Scientist: The target is a DUF3263 domain-containing protein from Rhodococcus.

Target sequence: MTHDEHSMLAFAMKWLPYGGGDEQMLPEFGLVPSAFYQRLQTMLISRAFLGIEFATRQQLLEQCAVKLSSPAEPIRRKRKGAQIA

Starting antibody Fv, with heavy (HC) and light (LC) chains each numbered sequentially: VH: DVQLQESGPSLVKPSQTLSLTCSVTGDSITLNPWSWIRKFPGNRLEYMGYVSYSGSTYYNPSLKSRISITRDTSKNQYYLDLNSVTTEDTATYYCANLFLEYWGQGTLVTVSA VL: DIVLTQSPATLSVTPGNSVSLSCRASQSVSMFLHWYQQKSHESPRLLIKYATTLESGIPSRFSGSGSGTDFTLSINSVETEDFGMYFCQQSKKESFTFGGGTKLEIK

A model of the two together, with the target as the first chain:
């Protein structure tokens, strides 16, 4: 497992209890959430050993499935402070 | 690339301990969890358990305290011990990785007086 | 234990026709359902992992579908080398279980 793969796995495990670290993925990895979860899913499926608890692996895979199957409509925040001319 | 090979006796008497070896080539056993599975006459498959990379184990409750899975990292082998066997333990025994992606060829063990 | 029920127990098919094999779980296994083929005197061979993902080296005529409790293995245009036993297996829990199998045989 490469250094980048270890870092992605550690990050995903850290944020799993909080619904994922989607907003931190671009600053930390240069990846939008869909790209992050696709790479994570591929790693979890293609490797027999990741050095993590069985239940944690299954939870991460379920999270990937949810995140990748969502319609992916970004939450539109109301940003009406600055007004257009 | 990864090859698994079961070895051990083909005949075991009731009440004895069934002991099998899985020899792994093409990969280090410290990098994967490793499983034992058996297939009874009549095509019923039963998952027996695994040993993890850290040496911790999972055992199928149906085998209660009769099962032990161990490893020897210097020989790149892992082992099955099944105590107090009866004729109902007659089966083909397979070693495999944890998620059952690659399997050994299997070895038939008959338990008979 | 999670019980996997496969149907039919035996399926007779003429080569060239397509078939579907069913696996039903006694409780949700989410995506954690896998399909194996076992021919006489051989070890099981993984065909489909995680319900829908084709294992490397497996012909594309095999496909998997379903999630939760109802799963299907489909074989498009059955070939003579496809005859044998098919098993589903769940890995939702460490207490992995297998279905009772479907025998695919020539009609």
């Amino acid at each position: 497992m490469t250094h980048d793969e270890h870092s992605m796995l550690a990050f995903a495990m850290k944020w799993l209890p909080y619904g994922g670290g989607d907003e931190q993925m671009l600053p930390e990895f240069g990846l939008v959430p869909s790209a992050f979860y696709q790479r994570l899913q591929t790693m979890l499926i293609s490797r027999a050993f990741l050095g993590i608890e069985f239940a944690t692996r299954q939870q991460l895979l379920e999270q990937c499935a949810v995140k990748l199957s969502s319609p992916a409509e970004p939450i539109r925040r109301k940003r009406k402070g600055a007004q257009i001319a | 690339d990864v090859q698994l090979q079961e070895s051990g006796p083909s005949l075991v008497k009731p009440s004895q301990t069934l002991s099998l070896t899985c020899s792994v080539t093409g990969d280090s056993i410290t990098l994967n969890p490793w499983s034992w599975i058996r297939k009874f006459p009549g095509n019923r498959l039963e998952y027996m358990g695994y040993v993890s990379y850290s040496g911790s184990t999972y055992y199928n409750p149906s085998l209660k305290s009769r099962i032990s899975i161990t490893r020897d990292t210097s020989k790149n082998q892992y082992y099955l011990d099944l105590n107090s066997v009866t004729t109902e333990d007659t089966a083909t025994y397979y070693c495999a990785n944890l998620f059952l992606e690659y399997w050994g060829q299997g070895t038939l063990v008959t338990v008979s007086a | 234990d999670i019980v996997l029920t496969q149907s039919p127990a035996t399926l007779s098919v003429t080569p060239g026709n397509s078939v579907s094999l069913s696996c039903r779980a006694s409780q949700s296994v989410s995506m954690f359902l896998h399909w194996y083929q076992q021919k006489s005197h051989e070890s099981p061979r993984l065909l489909i992992k995680y319900a829908t993902t084709l294992e490397s080296g497996i012909p594309s005529r095999f496909s998997g579908s379903g999630s939760g409790t109802d799963f299907t293995l489909s074989i498009n245009s059955v070939e003579t080398e496809d005859f044998g036993m098919y098993f589903c297996q769940q890995s939702k829990k460490e207490s992995f279980t297998f279905g009772g199998g479907t025998k695919l045989e020539i009609k």

All structures and binding effects here are computed, not measured.

What does HC P33G + LC F32R do?

Colleague: Predicted binding is much weaker. In the starting design, HC Pro33 rests on target Phe49, and LC Phe32 lies against target Gln58, Leu61 and Glu62. The variant has no reliable pose, so its contacts cannot be read, and the parent sequence stays.

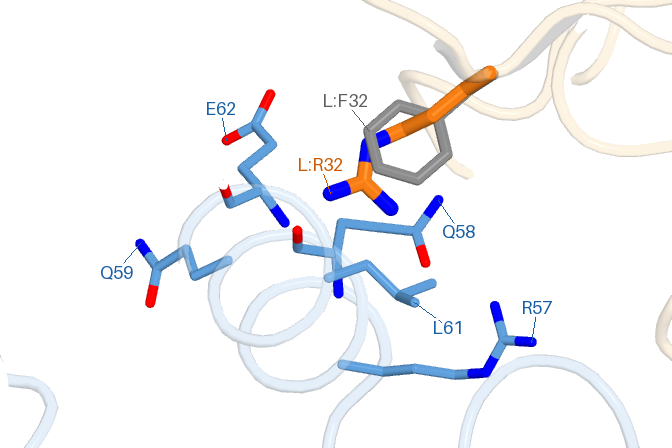
LC F32R near target Gln58, Leu61 and Glu62, with the old side chain gray, the new one orange and the target blue. Dashes in these pictures mark polar contacts in a single prediction; the description keeps to bonds found in a majority of the models.

Scientist: And HC Y53L + HC Y102H?

Colleague: This step is computed to be favorable and becomes the parent sequence. In CDR-H2, HC Tyr53 touched target Phe49 and hydrogen-bonded to the Gly51 backbone. Leucine instead lies along target Gly51, Ile52 and Glu53, making a backbone hydrogen bond to Glu53. In CDR-H3, HC His102 reaches target Phe49, whereas tyrosine had no stable contact. HC Val2 and Asn32 replace HC Pro33 around that ring, and HC Asn32 bonds to the target Gly51 backbone. Better enclosure of Phe49 may explain the gain, though neither substitution is isolated.

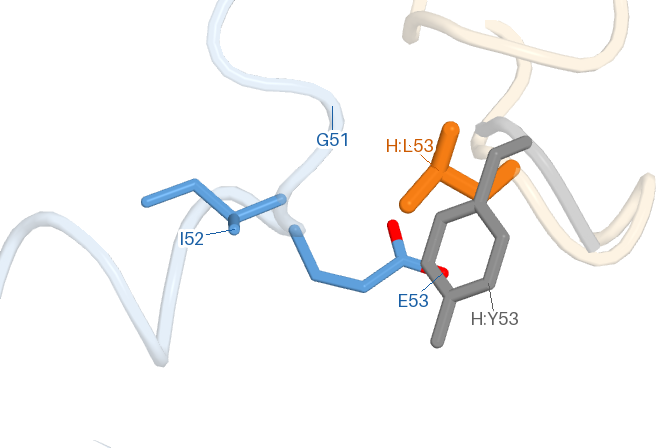
HC Y53L beside target Gly51, Ile52 and Glu53.

Scientist: What about HC S52A + LC S91G?

Colleague: Predicted binding is weaker. HC Ser52 only grazed target Glu53, and alanine makes no lasting contact. LC Gly91 keeps serine's backbone bond to target Gln58. The pose moves, however, and HC Val2 and Asn32 lose their hold on the target's Phe49 loop, a plausible cost.

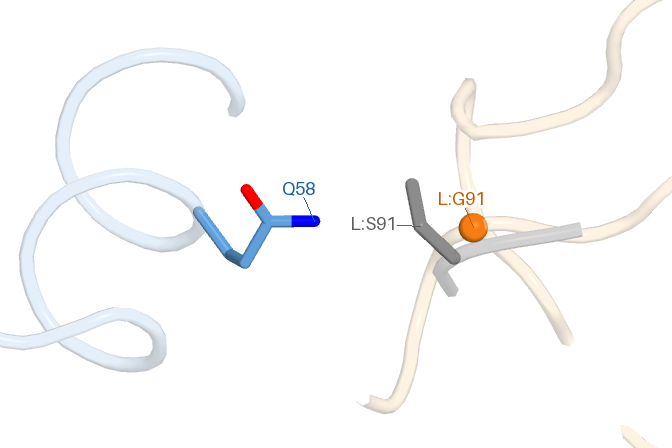
LC S91G beside target Gln58.

Scientist: How does HC F99L + LC M31F fare?

Colleague: Predicted binding is stronger, and both substitutions are carried forward. HC Leu99 keeps phenylalanine's contact with target Arg57 but gives up Phe54. LC Phe31 sits on target Leu61, whereas the parent's methionine touched Ile45. LC Lys92 gains a backbone bond to target Gln58. Better nonpolar fit may outweigh the lost polar contacts, which include the salt bridge from HC Glu101 to target Arg57.

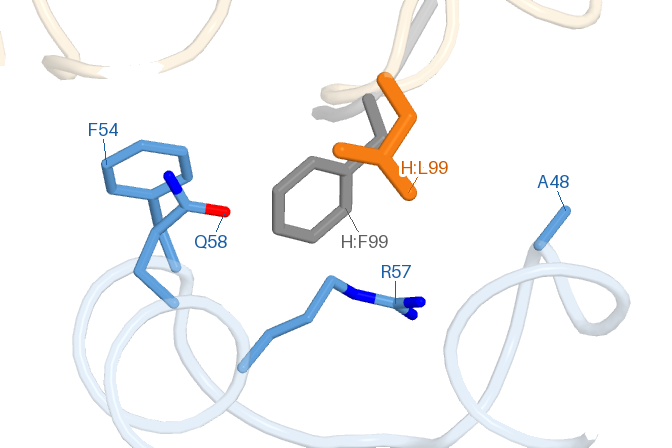
HC F99L among target Ala48, Phe54, Arg57 and Gln58.

Scientist: And HC L53I alone?

Colleague: It is computed to be favorable and joins the parent sequence. Isoleucine covers the same target stretch, Gly51 to Glu53, and restores the backbone bond to Glu53, which had lapsed. LC Lys49 also regains a bond to the target Ser46 backbone. Branching close to the main chain may help isoleucine settle against this loop.

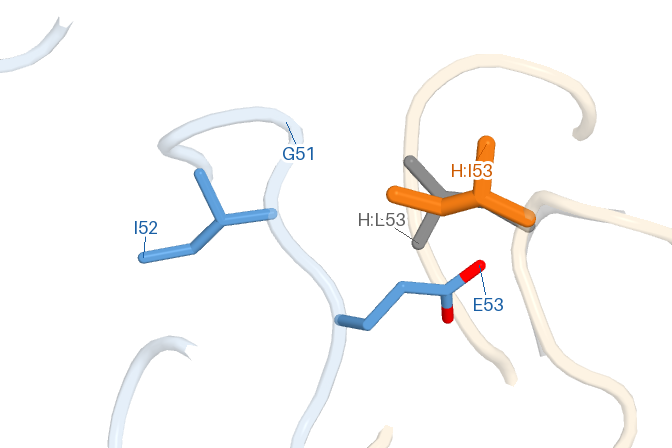
HC L53I against target Gly51, Ile52 and Glu53.

Scientist: What happens with HC W34G + HC S52H?

Colleague: The pair is computed to be unfavorable. HC His52 reaches further than serine, touching target Phe49 and Glu53 and bonding to the Ile52 backbone. But glycine removes the HC Trp34 ring from target Phe49, and HC Val2 and Asn32 disengage as the pose changes. The new contacts apparently do not compensate.

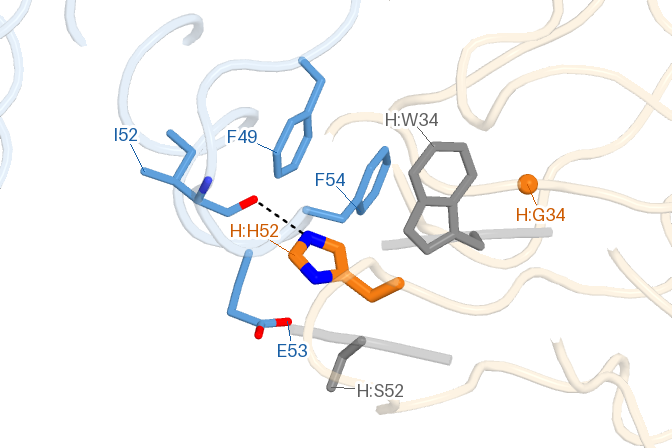
HC S52H + HC W34G near target Phe49, Ile52, Glu53 and Phe54.

Scientist: What about HC I53P + HC L99F?

Colleague: Predicted binding is weaker. HC Phe99 adds target Ala48 and Phe54 to the Arg57 contact. HC Pro53, which has no backbone NH to donate, trades the target's Gly51 to Glu53 stretch and its hydrogen bond for Phe49. The binder repositions, again detaching HC Val2 and Asn32.

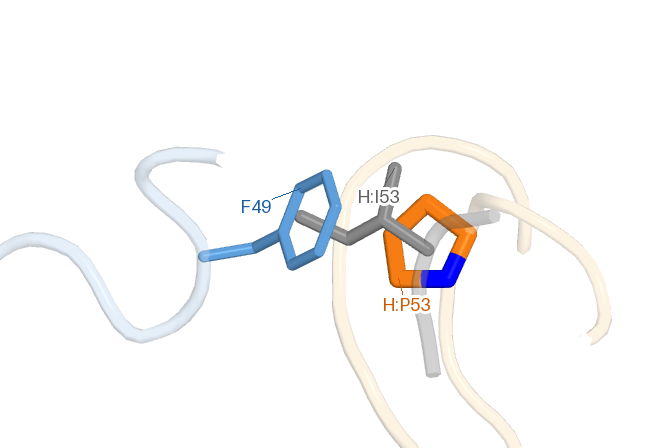
HC I53P beside target Phe49.

Scientist: And HC N97H + HC L98D, in CDR-H3?

Colleague: That step is computed to be strongly unfavorable. HC His97 touches target Phe49 as asparagine did, but HC Trp34 loses that ring. HC Asp98 exchanges leucine's contact with target Phe54 for a salt bridge to Arg57. The charge pair probably cannot repay the lost nonpolar packing.

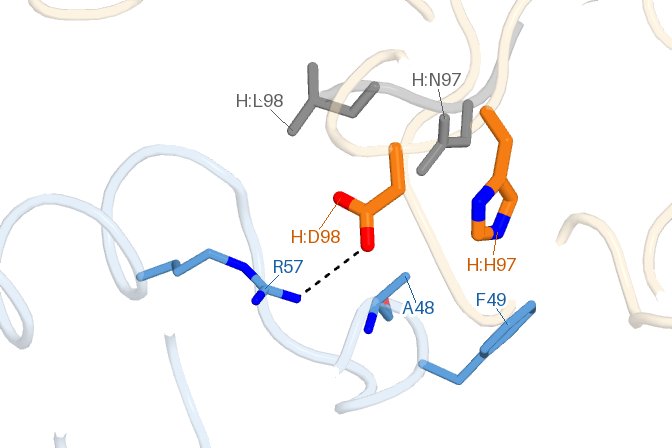
HC N97H + HC L98D near target Ala48, Phe49 and Arg57.

Scientist: How about HC S54Y + LC K49N?

Colleague: Predicted binding is far weaker. HC Ser54 made a backbone bond to target Glu53, while tyrosine leans on Phe49 and Gly51 in an altered pose. In the framework, LC Lys49 bonded to the backbone of target Ile45 and Ser46, and asparagine seems too short to do so. HC Val2 and Trp34 also leave target Phe49.

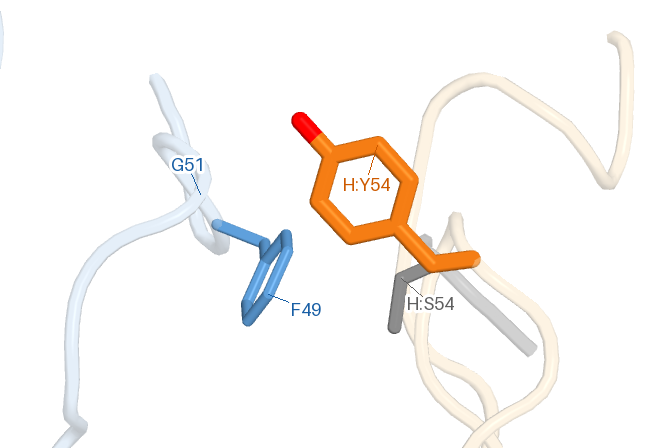
HC S54Y beside target Phe49 and Gly51.

Scientist: What does HC I53S + HC S54D give?

Colleague: Weaker predicted binding. HC Ser53 merely brushes target Phe49, HC Asp54 has no persistent partner, and the backbone bonds to target Glu53 disappear. Serine likely offers too little surface, and aspartate may be repelled by that glutamate.

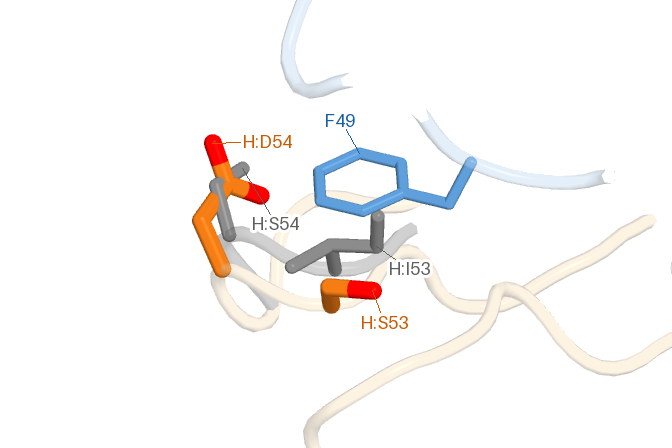
HC I53S + HC S54D near target Phe49.

Scientist: And HC I53P + HC E101S?

Colleague: This combination is computed to be highly unfavorable. Proline again abandons target Gly51 to Glu53 for Phe49, with a similar rearrangement. HC Ser101 also loses glutamate's contact with target Ala48. Both proline variants fall behind, which suggests proline is a poor fit, although it never appears alone.

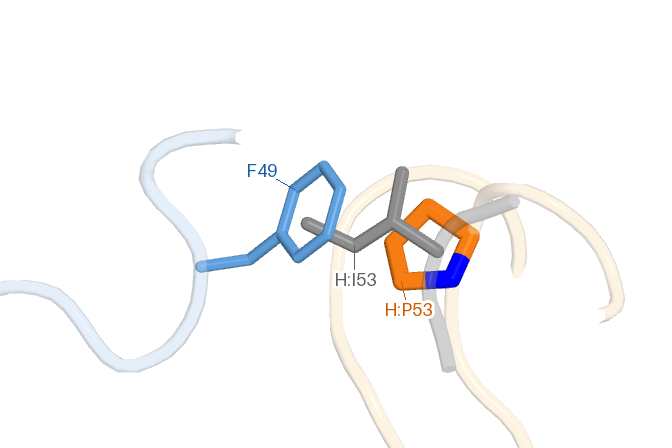
HC I53P near target Phe49.

Scientist: What about LC F31N + LC F32H, in CDR-L1?

Colleague: Predicted binding is much weaker, with no dependable pose to inspect. Both phenylalanines covered target Leu61, and LC Phe32 also met Gln58 and Glu62. Smaller, polar side chains presumably cover this helix face poorly.

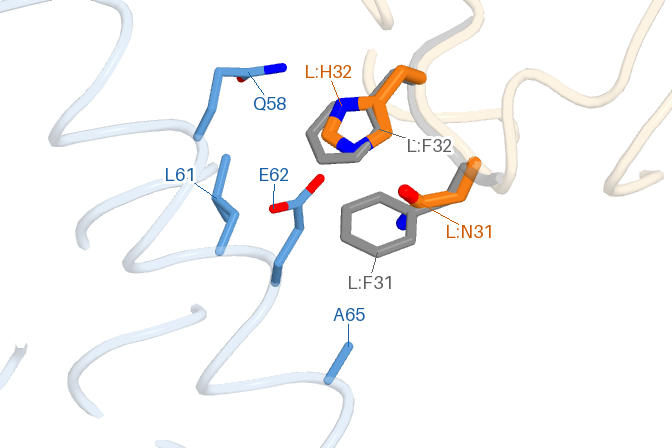
LC F31N + LC F32H near target Gln58, Leu61, Glu62 and Ala65.

Scientist: And LC F31D + LC S91Y?

Colleague: Again, predicted binding is far weaker. LC Asp31 loses phenylalanine's contact with target Leu61. LC Tyr91 retains the backbone bond to target Gln58, but the pose changes and LC Lys92 loses its own. A charge beside leucine or the added bulk of tyrosine could be responsible.

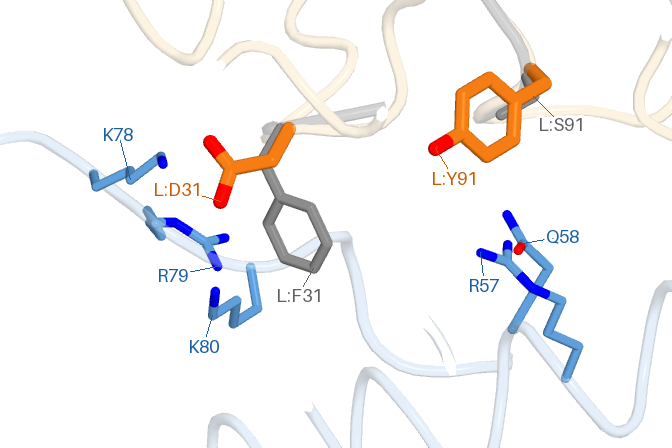
LC F31D + LC S91Y with target Arg57, Gln58 and Lys78 to Lys80.

Scientist: What does LC E94Q do?

Colleague: Predicted binding is essentially unchanged, so the parent sequence stays. Glutamine rests on target Phe54 just as glutamate did, suggesting that the charge matters little in this CDR-L3 position.

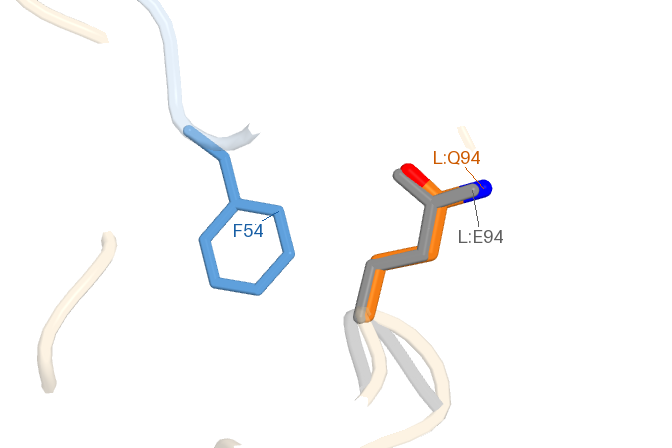
LC E94Q beside target Phe54.

Scientist: How does LC F31V + LC Y50P fare?

Colleague: It is computed to be very unfavorable, and its placement is too uncertain to interpret. The step removes the LC Phe31 ring from target Leu61 and the LC Tyr50 ring from target Ile45 and Leu61. Valine and proline are nonpolar, but perhaps too small to span that patch.

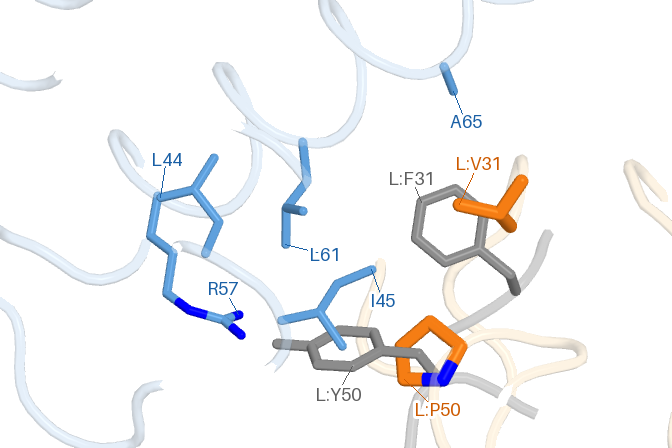
LC F31V + LC Y50P near target Ile45, Arg57 and Leu61.

Scientist: And LC T53S + LC E94D?

Colleague: Predicted binding stays about level, and neither substitution is kept. Without threonine's methyl group, LC Ser53 only skims target Ile45. LC Asp94 still touches target Phe54, which HC Leu99 now meets too. The LC Lys49 bond to target Ser46 lapses, as with LC E94Q, so it seems dispensable by itself.

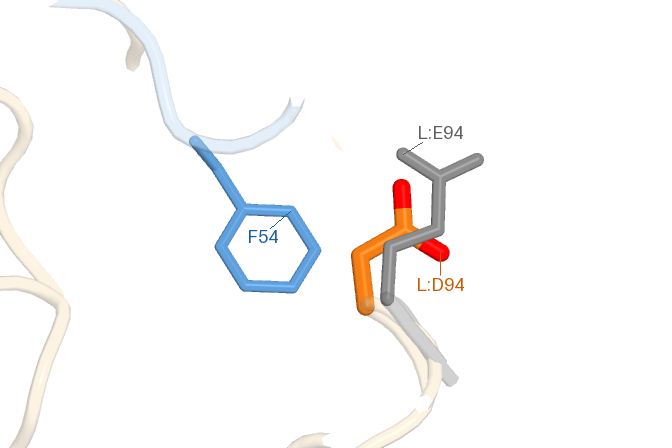
LC E94D beside target Phe54.

Scientist: Which design is best overall?

Colleague: The one carrying HC Y53I + HC F99L + HC Y102H + LC M31F. Its predicted binding is much stronger than the starting design's, and its interface is modelled with confidence.

Final sequence: VH: DVQLQESGPSLVKPSQTLSLTCSVTGDSITLNPWSWIRKFPGNRLEYMGYVSISGSTYYNPSLKSRISITRDTSKNQYYLDLNSVTTEDTATYYCANLLLEHWGQGTLVTVSA VL: DIVLTQSPATLSVTPGNSVSLSCRASQSVSFFLHWYQQKSHESPRLLIKYATTLESGIPSRFSGSGSGTDFTLSINSVETEDFGMYFCQQSKKESFTFGGGTKLEIK

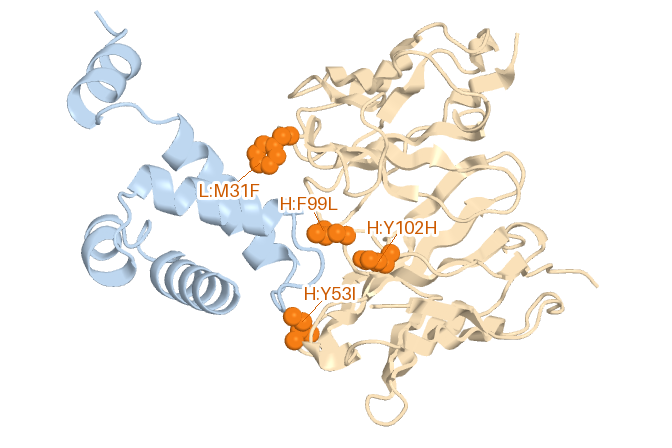
The final complex, with the target pale blue, the binder pale orange and side chains that differ from the start as orange spheres.

Scientist: So what does this target want from a binder?

Colleague: The predictions favor enclosing target Phe49 with HC Val2, Asn32, Trp34, Asn97 and His102. Along the adjoining loop, they favor isoleucine at HC 53 and a small serine at HC 54, both making backbone bonds to target Glu53. On the helices, they favor leucines at HC 98 and 99 against target Phe54 and Arg57, and aromatic rings at LC 31, 32 and 50 around target Leu61. LC Lys49 reaches the target Ile45 backbone, and LC Lys92 pairs with target Glu62. LC 53 and 94 tolerate conservative changes.

The warnings come from paired substitutions, so individual blame is uncertain. The predictions argue against proline or serine at HC 53, shrinking or charging the LC aromatics, trading Phe54 packing for a salt bridge, and anything that pulls HC Val2 and Asn32 off the target's Phe49 loop.